The target was a CENP-V/GFA domain-containing protein from Pseudoalteromonas.

Target sequence: MAREYNGGCLCGNIRFVATGEARNPHTCSCKMCQRHSGSLTQVWVEFDKKDVNWVGPGGIPKTWRSSDYSSRSFCDVCGSTLGAIDDDPVIALVLGTFDSPNRVALRPTSHSYVSKKPKWWHVNAEV

Starting antibody Fv, numbered sequentially along each chain: VH: EVQLLESGPELVRLGASVKVSCKASGYTEQPYSDYWVKQSHGKSLEWIGYIRAETGSISYNQKFKGKATLTVDKSSSTAFMHLNSLTSEDSAVYYCARRLYTDDPDSINDYWGQGTSVTVSS VL: DIVMTQAAPSVPVTPGESVSISCRSSKSLVDQVGITQLYWFLQRPGQSPQLLIYRASNRYSGVPDRFSGSGSGTAFTLRISKVEAEDVGVYYCMQEWDTPQTFGGGTKLDVK

Here is the predicted structure of the unmutated complex.
């Protein structure tokens, strides 16, 4: 089912329009996600690269090559984390950047690296 | 160094199913994706799909959607590809491959199994 | 789907000579971060494919420097200088810009 999802950074410099299937919404508490976001848990949703269009005045976000397969994207004006652009034909977007994150298709269905977060930090995606 | 060992050759009937396994030797905590490639006799390579083990992300070539099902067993470092409703067009060599991910942006780590021959008989 | 075309299905070569293998894509393979998502593989007789060149121009670990990749956009070249007998096989280009990932038809290198 084709959908349109809109979002962007805090300052509005970077904006995206994602269409098509929102795939594999999940949480990740790995150390890299923690450091990149400054949060104990990052929430990701994946789209095909061709289905994400960068429509804000800043165009395509700045990136930093964080690994041998992925570049972490961010707004270079306000610092907002936006996602990751992989060598695989996938863009992972941070759910917190979506204008309307409370959609059924965006609800996390799996949780990665749960053991890497503090034990007192609990993540629930209840309906 | 990772080595991928695929299950052995399969001779199967029309309409049956087959499950090909791909076991990695050597322990690693690094994230990885497993992907599968079909090579029909004398033909080029066709990408079937991949599965990213740590996130469960799966992508299929639309041509193989409904034909192939990819799974992983992380505890045994084994990838599986299930092919259903076999026809003569499914006779091919099937390769598994693993992309092992590291934090070194100037590298790549790509490993291939030896291939599994699947022959579909009438 | 992005179509990958290798116009030459076979190239004969004499050991010690240089050869170039061409690959074209139906769409630019430069992705949104400026990385060219083009890969070259060698499949020697009776063996599985092995990666030679990643991201258009980077040699994979253990690949001799006589192998080099070049190109950007839609046109790519794999160059093999001073070909050796062990270089026999079929060379494939592949793109990872879009799903499904696709391979070229292959170019067989006949080393004589």

All structures were predicted, and each outcome came from comparing computed interfaces rather than from measurement.

## Variant 1

The substitutions were heavy-chain Y50R+E54D+L100I+Y101V. Y50 had grazed target D88 and V90, E54 had contacted target S112 and Y113, and L100 had brushed target D68. Y101 had rested on target Y69 and hydrogen-bonded to target D88.

Predicted binding was essentially unchanged, so the starting design remained the reference. R50 formed a salt bridge to target D88 and D54 a hydrogen bond to target Y113. However, V101 could not bond to D88, and heavy-chain R52 lost its bridges to target D86 and D88, so gains and losses may have cancelled.

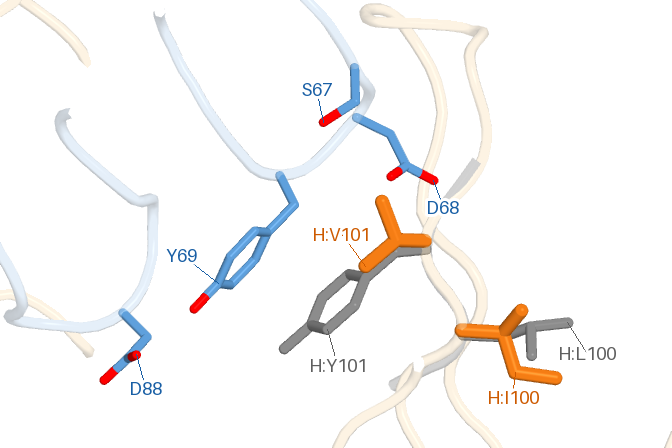
Heavy-chain L100I+Y101V near target S67, D68, Y69 and D88, with old side chains gray, new ones orange and target residues blue. In every panel, a dashed line is a polar contact in that particular model; the text counts only contacts that most of the models share.

## Variant 2

Light-chain D31L replaced an aspartate that formed a salt bridge with target K49 but lay near the like charge of target D87.

The variant was a poorer predicted binder and was dropped. It could not be placed reliably on the target, so blaming a lost salt bridge remained a guess.

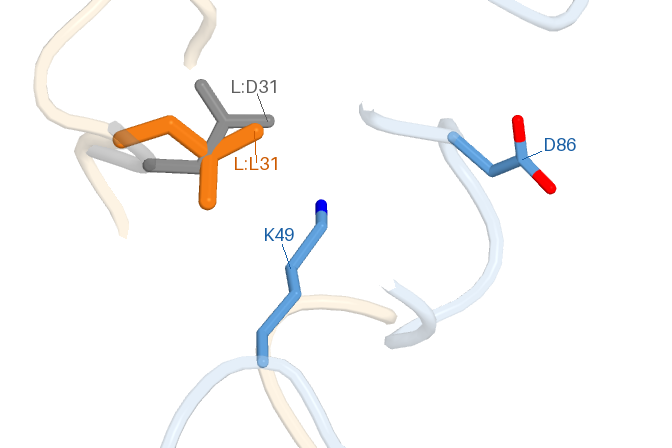
Light-chain D31L laid onto the reference pose, beside target K49 and D86.

## Variant 3

Heavy-chain D104G removed a CDR-H3 side chain at a position that only skimmed target S67 and D68.

This gave a poorer predicted binder, and the reference stood. No dependable pose emerged, and the old contacts did not explain the result. Glycine may have loosened the loop.

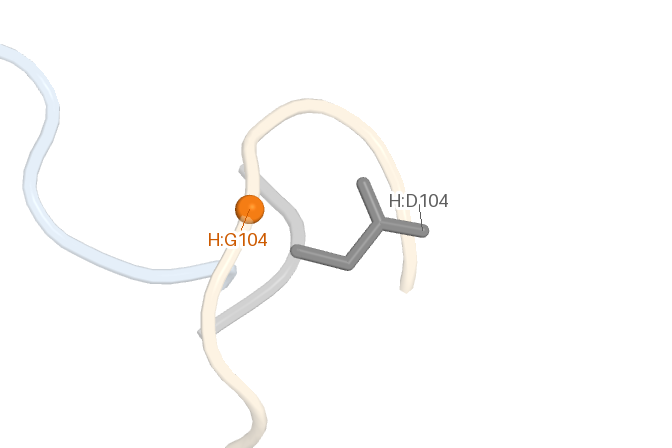
Heavy-chain D104G, with no target residue near enough to draw.

## Variant 4

Light-chain E96S changed a CDR-L3 glutamate that sat close to target D88.

The result was a far better predicted binder, which became the reference. S96 hydrogen-bonded to the backbone of target D87, and heavy-chain Y35 settled against target D88, although heavy-chain Y101 lost its bond there. Replacing a repelling charge with a small hydrogen-bond donor probably suited this acidic loop.

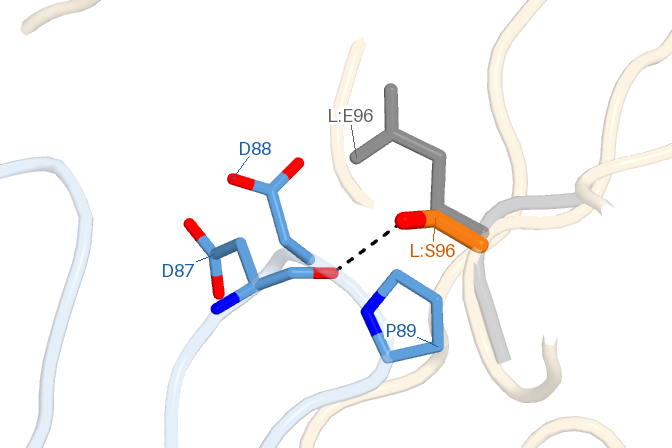
Light-chain E96S beside target D87, D88 and P89.

## Variant 5

In light-chain I35V+S96W, I35 had leaned on target R65, and S96 had bonded to the backbone of target D87.

The pair made a poorer predicted binder and was discarded. V35 scarcely reached R65. W96 lay against target D88 and hydrogen-bonded to it, while heavy-chain Y35 lost both of those interactions. Tryptophan may have crowded out the tyrosine, though neither substitution was tested alone.

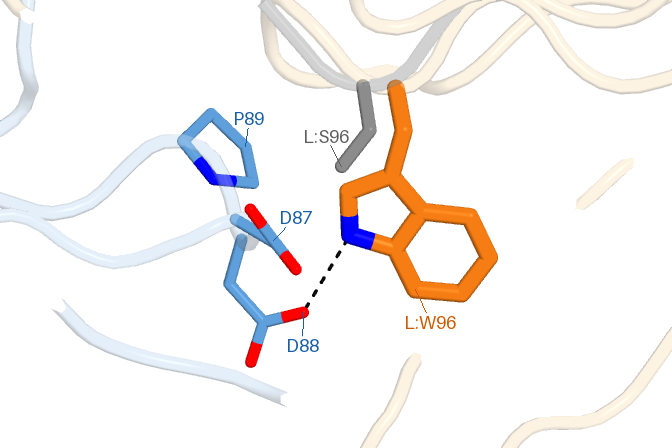
Light-chain S96W beside target D87, D88 and P89.

## Variant 6

Heavy-chain Y35F+Y101F+D104G was combined with light-chain D98M. Y35 had hydrogen-bonded to target D88, Y101 had rested on target Y69, D104 had skimmed target S67 and D68, and D98 had formed a salt bridge with target K50.

A far poorer predicted binder resulted, and nothing was kept. F35 made no stable contact, M98 touched K50 without a charge to pair, and F101 stayed on Y69. G104 remained peripheral, but nearby heavy-chain T102 lost its backbone bonds to D68 as other loop residues gained some. The lost polar contacts plausibly contributed, in unknown shares.

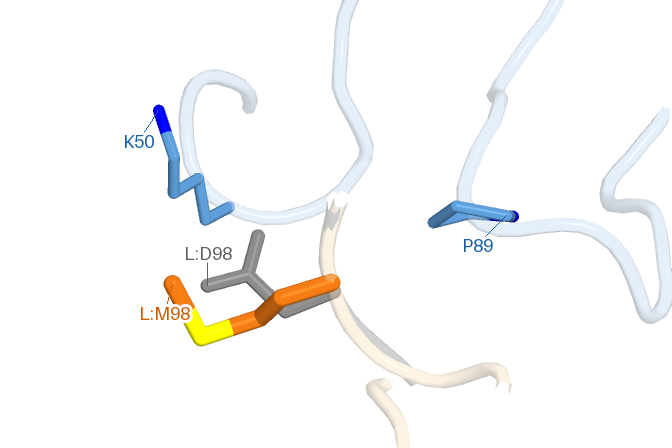
Light-chain D98M beside target K50 and P89.

## Variant 7

The substitutions were light-chain D31N+Q32I+V33A+W97E. D31 had paired with target K49, Q32 had touched target I60, V33 had lain against target T63, S71 and I85, and W97 had grazed target K49 and P89.

This was a comparable predicted binder, so the reference stayed. I32 spread over target W54, I60, P61 and I85, A33 kept T63 and I85, and E97 took over the K49 bridge that N31 could not make. Light-chain D98 lost its bridge to target K50. Added nonpolar contact may have balanced the polar losses.

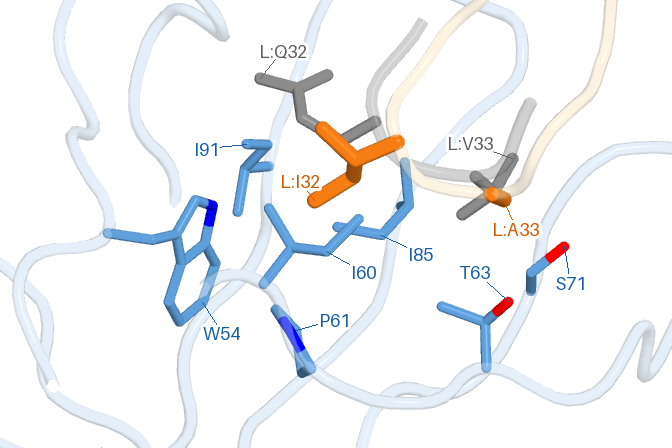
Light-chain Q32I+V33A among target W54, I60, P61, T63 and I85.

## Variant 8

Heavy-chain S57V replaced a CDR-H2 serine that touched target N24 and hydrogen-bonded to target E46.

Valine made a poorer predicted binder and was not retained. It still met N24 but lacked a hydroxyl for E46, and heavy-chain R52 switched a salt bridge from target D88 to E46. The serine probably helped organize this polar network.

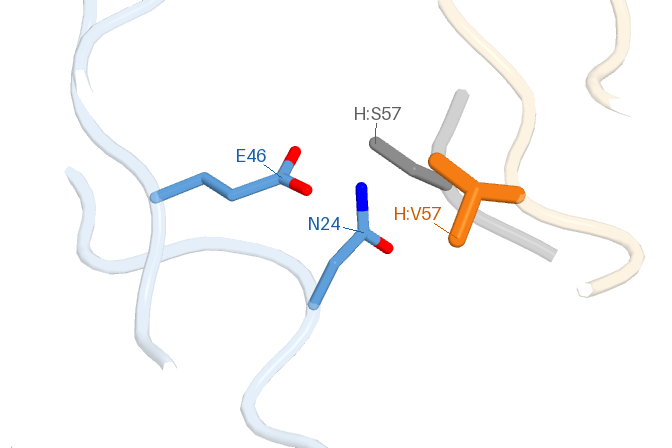
Heavy-chain S57V beside target N24 and E46.

## Variant 9

In heavy-chain I58L+T102K, I58 had brushed target R23, while T102 had held target D68 through backbone and side-chain hydrogen bonds.

The variant was set aside as a poorer predicted binder. L58 still brushed R23, and K102 kept only the backbone bonds. The missing hydroxyl seemed the likelier cause, since lysine formed no compensating salt bridge, but it was not isolated.

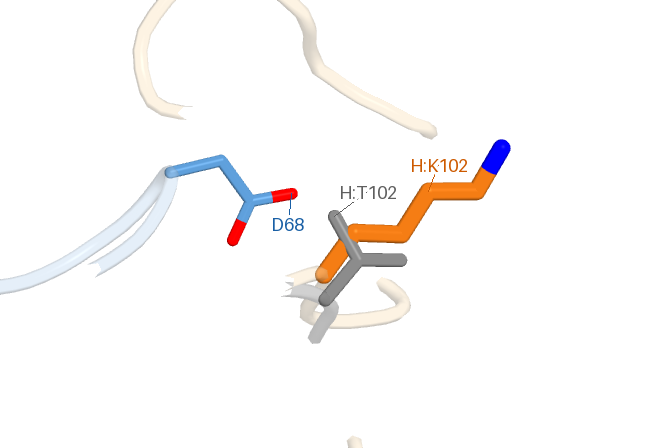
Heavy-chain T102K beside target D68.

## Variant 10

Heavy-chain Y101F accompanied light-chain W97E+T99S+Q101I. Y101 had rested on target Y69, W97 had grazed target K49 and P89, T99 had touched target D48 and P89, and Q101 had also met P89.

Together they gave a better predicted binder, and all four entered the reference. E97 formed a salt bridge with K49, and S99 a backbone hydrogen bond with target K50, although light-chain D98 lost its K50 bridge. F101 stayed on Y69, and S99 and I101 on P89. Charge pairing and a nonpolar neighbor for the proline may both have helped.

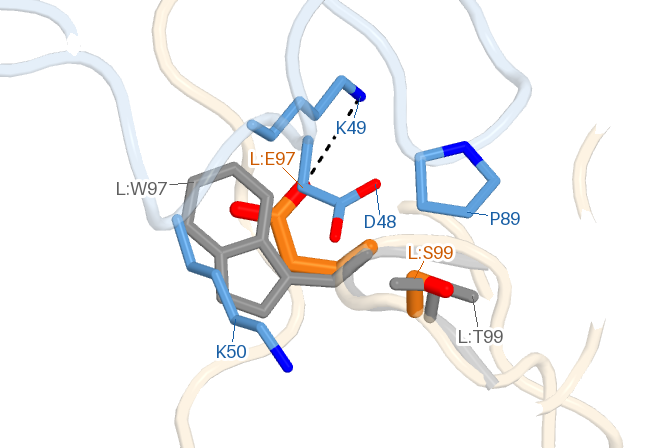
Light-chain W97E+T99S near target D48, K49, K50 and P89.

## Variant 11

Heavy-chain N109K was paired with light-chain R55F. N109 had lightly touched target D68. R55 had formed a salt bridge with target D87 and bonded to the D68 backbone, despite lying near positive target R65.

This was a far poorer predicted binder and went no further. K109 found no lasting partner, and F55 merely lay against D87. Arginine's polar contacts probably outweighed its repulsion, though N109K may have shared the blame.

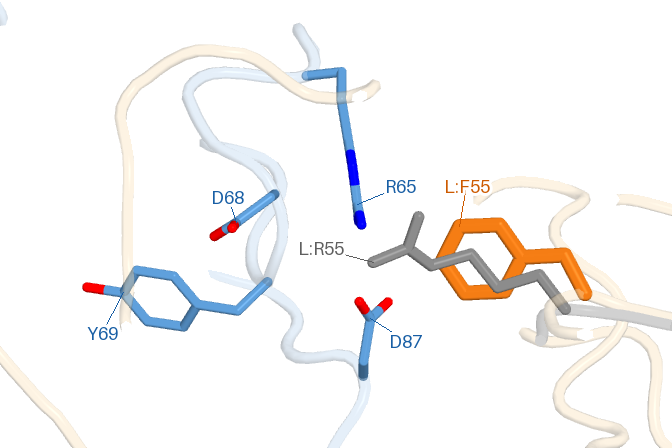
Light-chain R55F among target R65, D68, Y69 and D87.

## Variant 12

Heavy-chain S107E came with light-chain D98Q. S107 had skimmed target D68, and D98 had rested against target K50.

The reference held, as this was a poorer predicted binder. Both new residues made similar contacts, but backbone hydrogen bonds to target N24, K50 and S110 disappeared elsewhere. Adding negative charge near D68 or removing it near K50 could have been responsible.

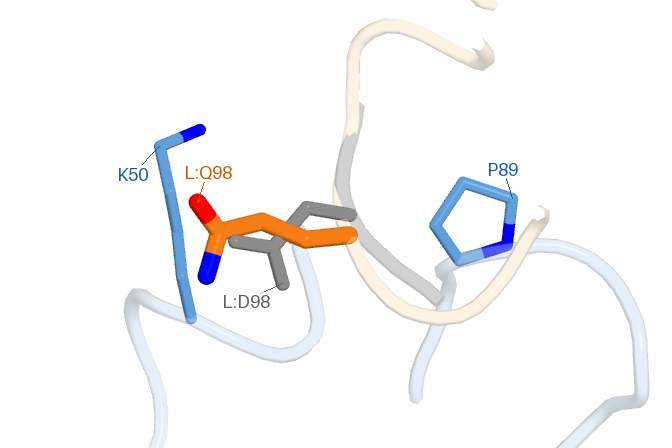
Light-chain D98Q beside target K50 and P89.

## Variant 13

Heavy-chain T102S+S107T altered two neighbors of target D68, the first hydrogen-bonded to it and the second only grazing it.

Predicted binding hardly moved, and neither was adopted. S102 preserved the bonds, presumably because it retained a hydroxyl, and T107 stayed marginal.

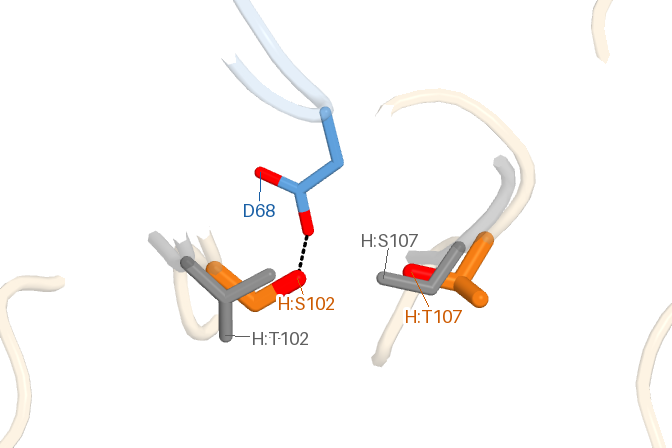
Heavy-chain T102S+S107T beside target D68.

## Variant 14

Heavy-chain T102S alone replaced the threonine bonded to target D68.

The variant was neither a better nor a poorer predicted binder, and T102 stayed. Serine made the same hydrogen bonds, suggesting that threonine's methyl group contributed little.

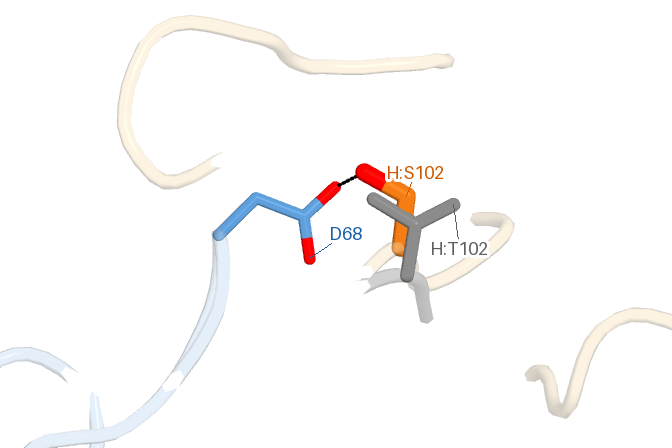
Heavy-chain T102S beside target D68.

## Variant 15

Heavy-chain Y35R replaced the CDR-H1 tyrosine that lay against target D88 and hydrogen-bonded to it.

An equivalent predicted binder resulted, leaving the reference unchanged. R35 formed a salt bridge with D88, which apparently stood in for the tyrosine's contacts.

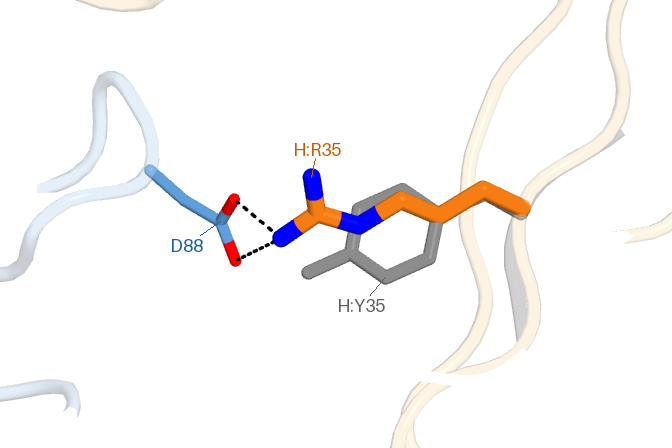
Heavy-chain Y35R beside target D88.

## Variant 16

In light-chain D98Y+I101L, D98 had touched target K50, and I101 target P89.

These yielded a poorer predicted binder and were dropped. L101 kept P89, but Y98 left K50, and backbone bonds to target N24, K50 and S110 were again lost. Every variant replacing D98 had fared worse, hinting that an acid suited this spot, although each carried other substitutions.

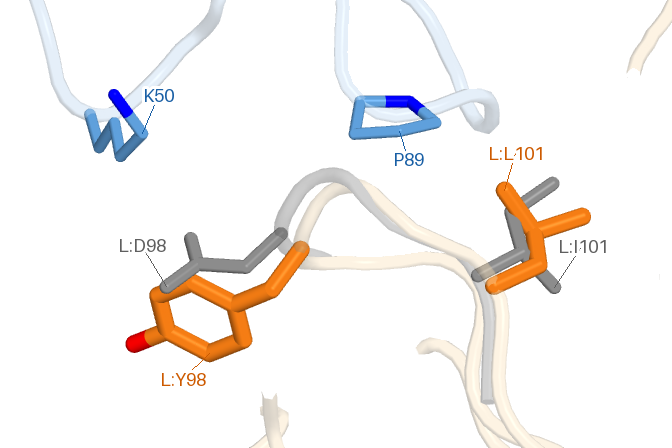
Light-chain D98Y+I101L near target K50 and P89.

## Variant 17

Light-chain Q32I+V33A changed CDR-L1, where Q32 had hydrogen-bonded to target W54 and V33 had rested on target T63 and I85.

The pair produced a better predicted binder and became the reference. I32 covered target W54, I60, P61 and I85, while A33 kept valine's partners. Burying this hydrophobic patch probably helped, perhaps with alanine making room. In variant 7, accompanying substitutions or the different reference may have masked the benefit.

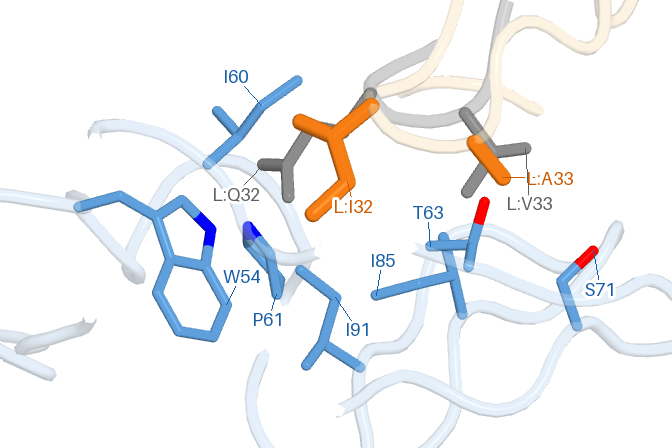
Light-chain Q32I+V33A among target W54, I60, P61, T63 and I85.

## Resulting design

Variant 17 was the best overall and a far better predicted binder than the start. It carried heavy-chain Y101F and light-chain Q32I+V33A+E96S+W97E+T99S+Q101I.

Final sequence: VH: EVQLLESGPELVRLGASVKVSCKASGYTEQPYSDYWVKQSHGKSLEWIGYIRAETGSISYNQKFKGKATLTVDKSSSTAFMHLNSLTSEDSAVYYCARRLFTDDPDSINDYWGQGTSVTVSS VL: DIVMTQAAPSVPVTPGESVSISCRSSKSLVDIAGITQLYWFLQRPGQSPQLLIYRASNRYSGVPDRFSGSGSGTAFTLRISKVEAEDVGVYYCMQSEDSPITFGGGTKLDVK

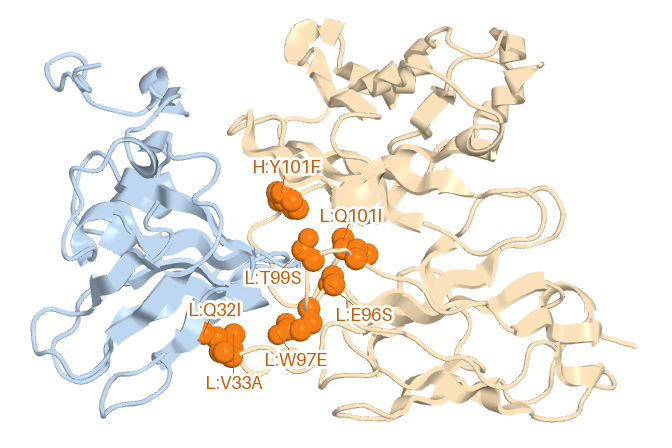
The final complex, with the target pale blue, the binder pale orange and side chains differing from the start as orange spheres.

## What the predictions favored

The predictions favored hydrogen-bond donors and positive charges around target D86, D87 and D88: tyrosine or arginine at heavy-chain 35, heavy-chain R52, and light-chain Q37 and R55. The clearest single gain came from a small, neutral serine at light-chain 96. Hydroxyls suited heavy-chain 57, facing target E46, and heavy-chain 102, facing target D68.

Near target K49 and K50, the favored design had acids at light-chain 31, 97 and 98. Nonpolar side chains covered the rest: light-chain I32 and A33 on the patch around target W54 and I85, light-chain I101 on target P89, and heavy-chain F101 on target Y69. Most of these preferences rested on grouped substitutions.

The predictions argued against glutamate at light-chain 96, leucine at light-chain 31, valine at heavy-chain 57 and glycine at heavy-chain 104. Less directly, they discouraged bulk at light-chain 96 and phenylalanine in place of heavy-chain Y35 or light-chain R55.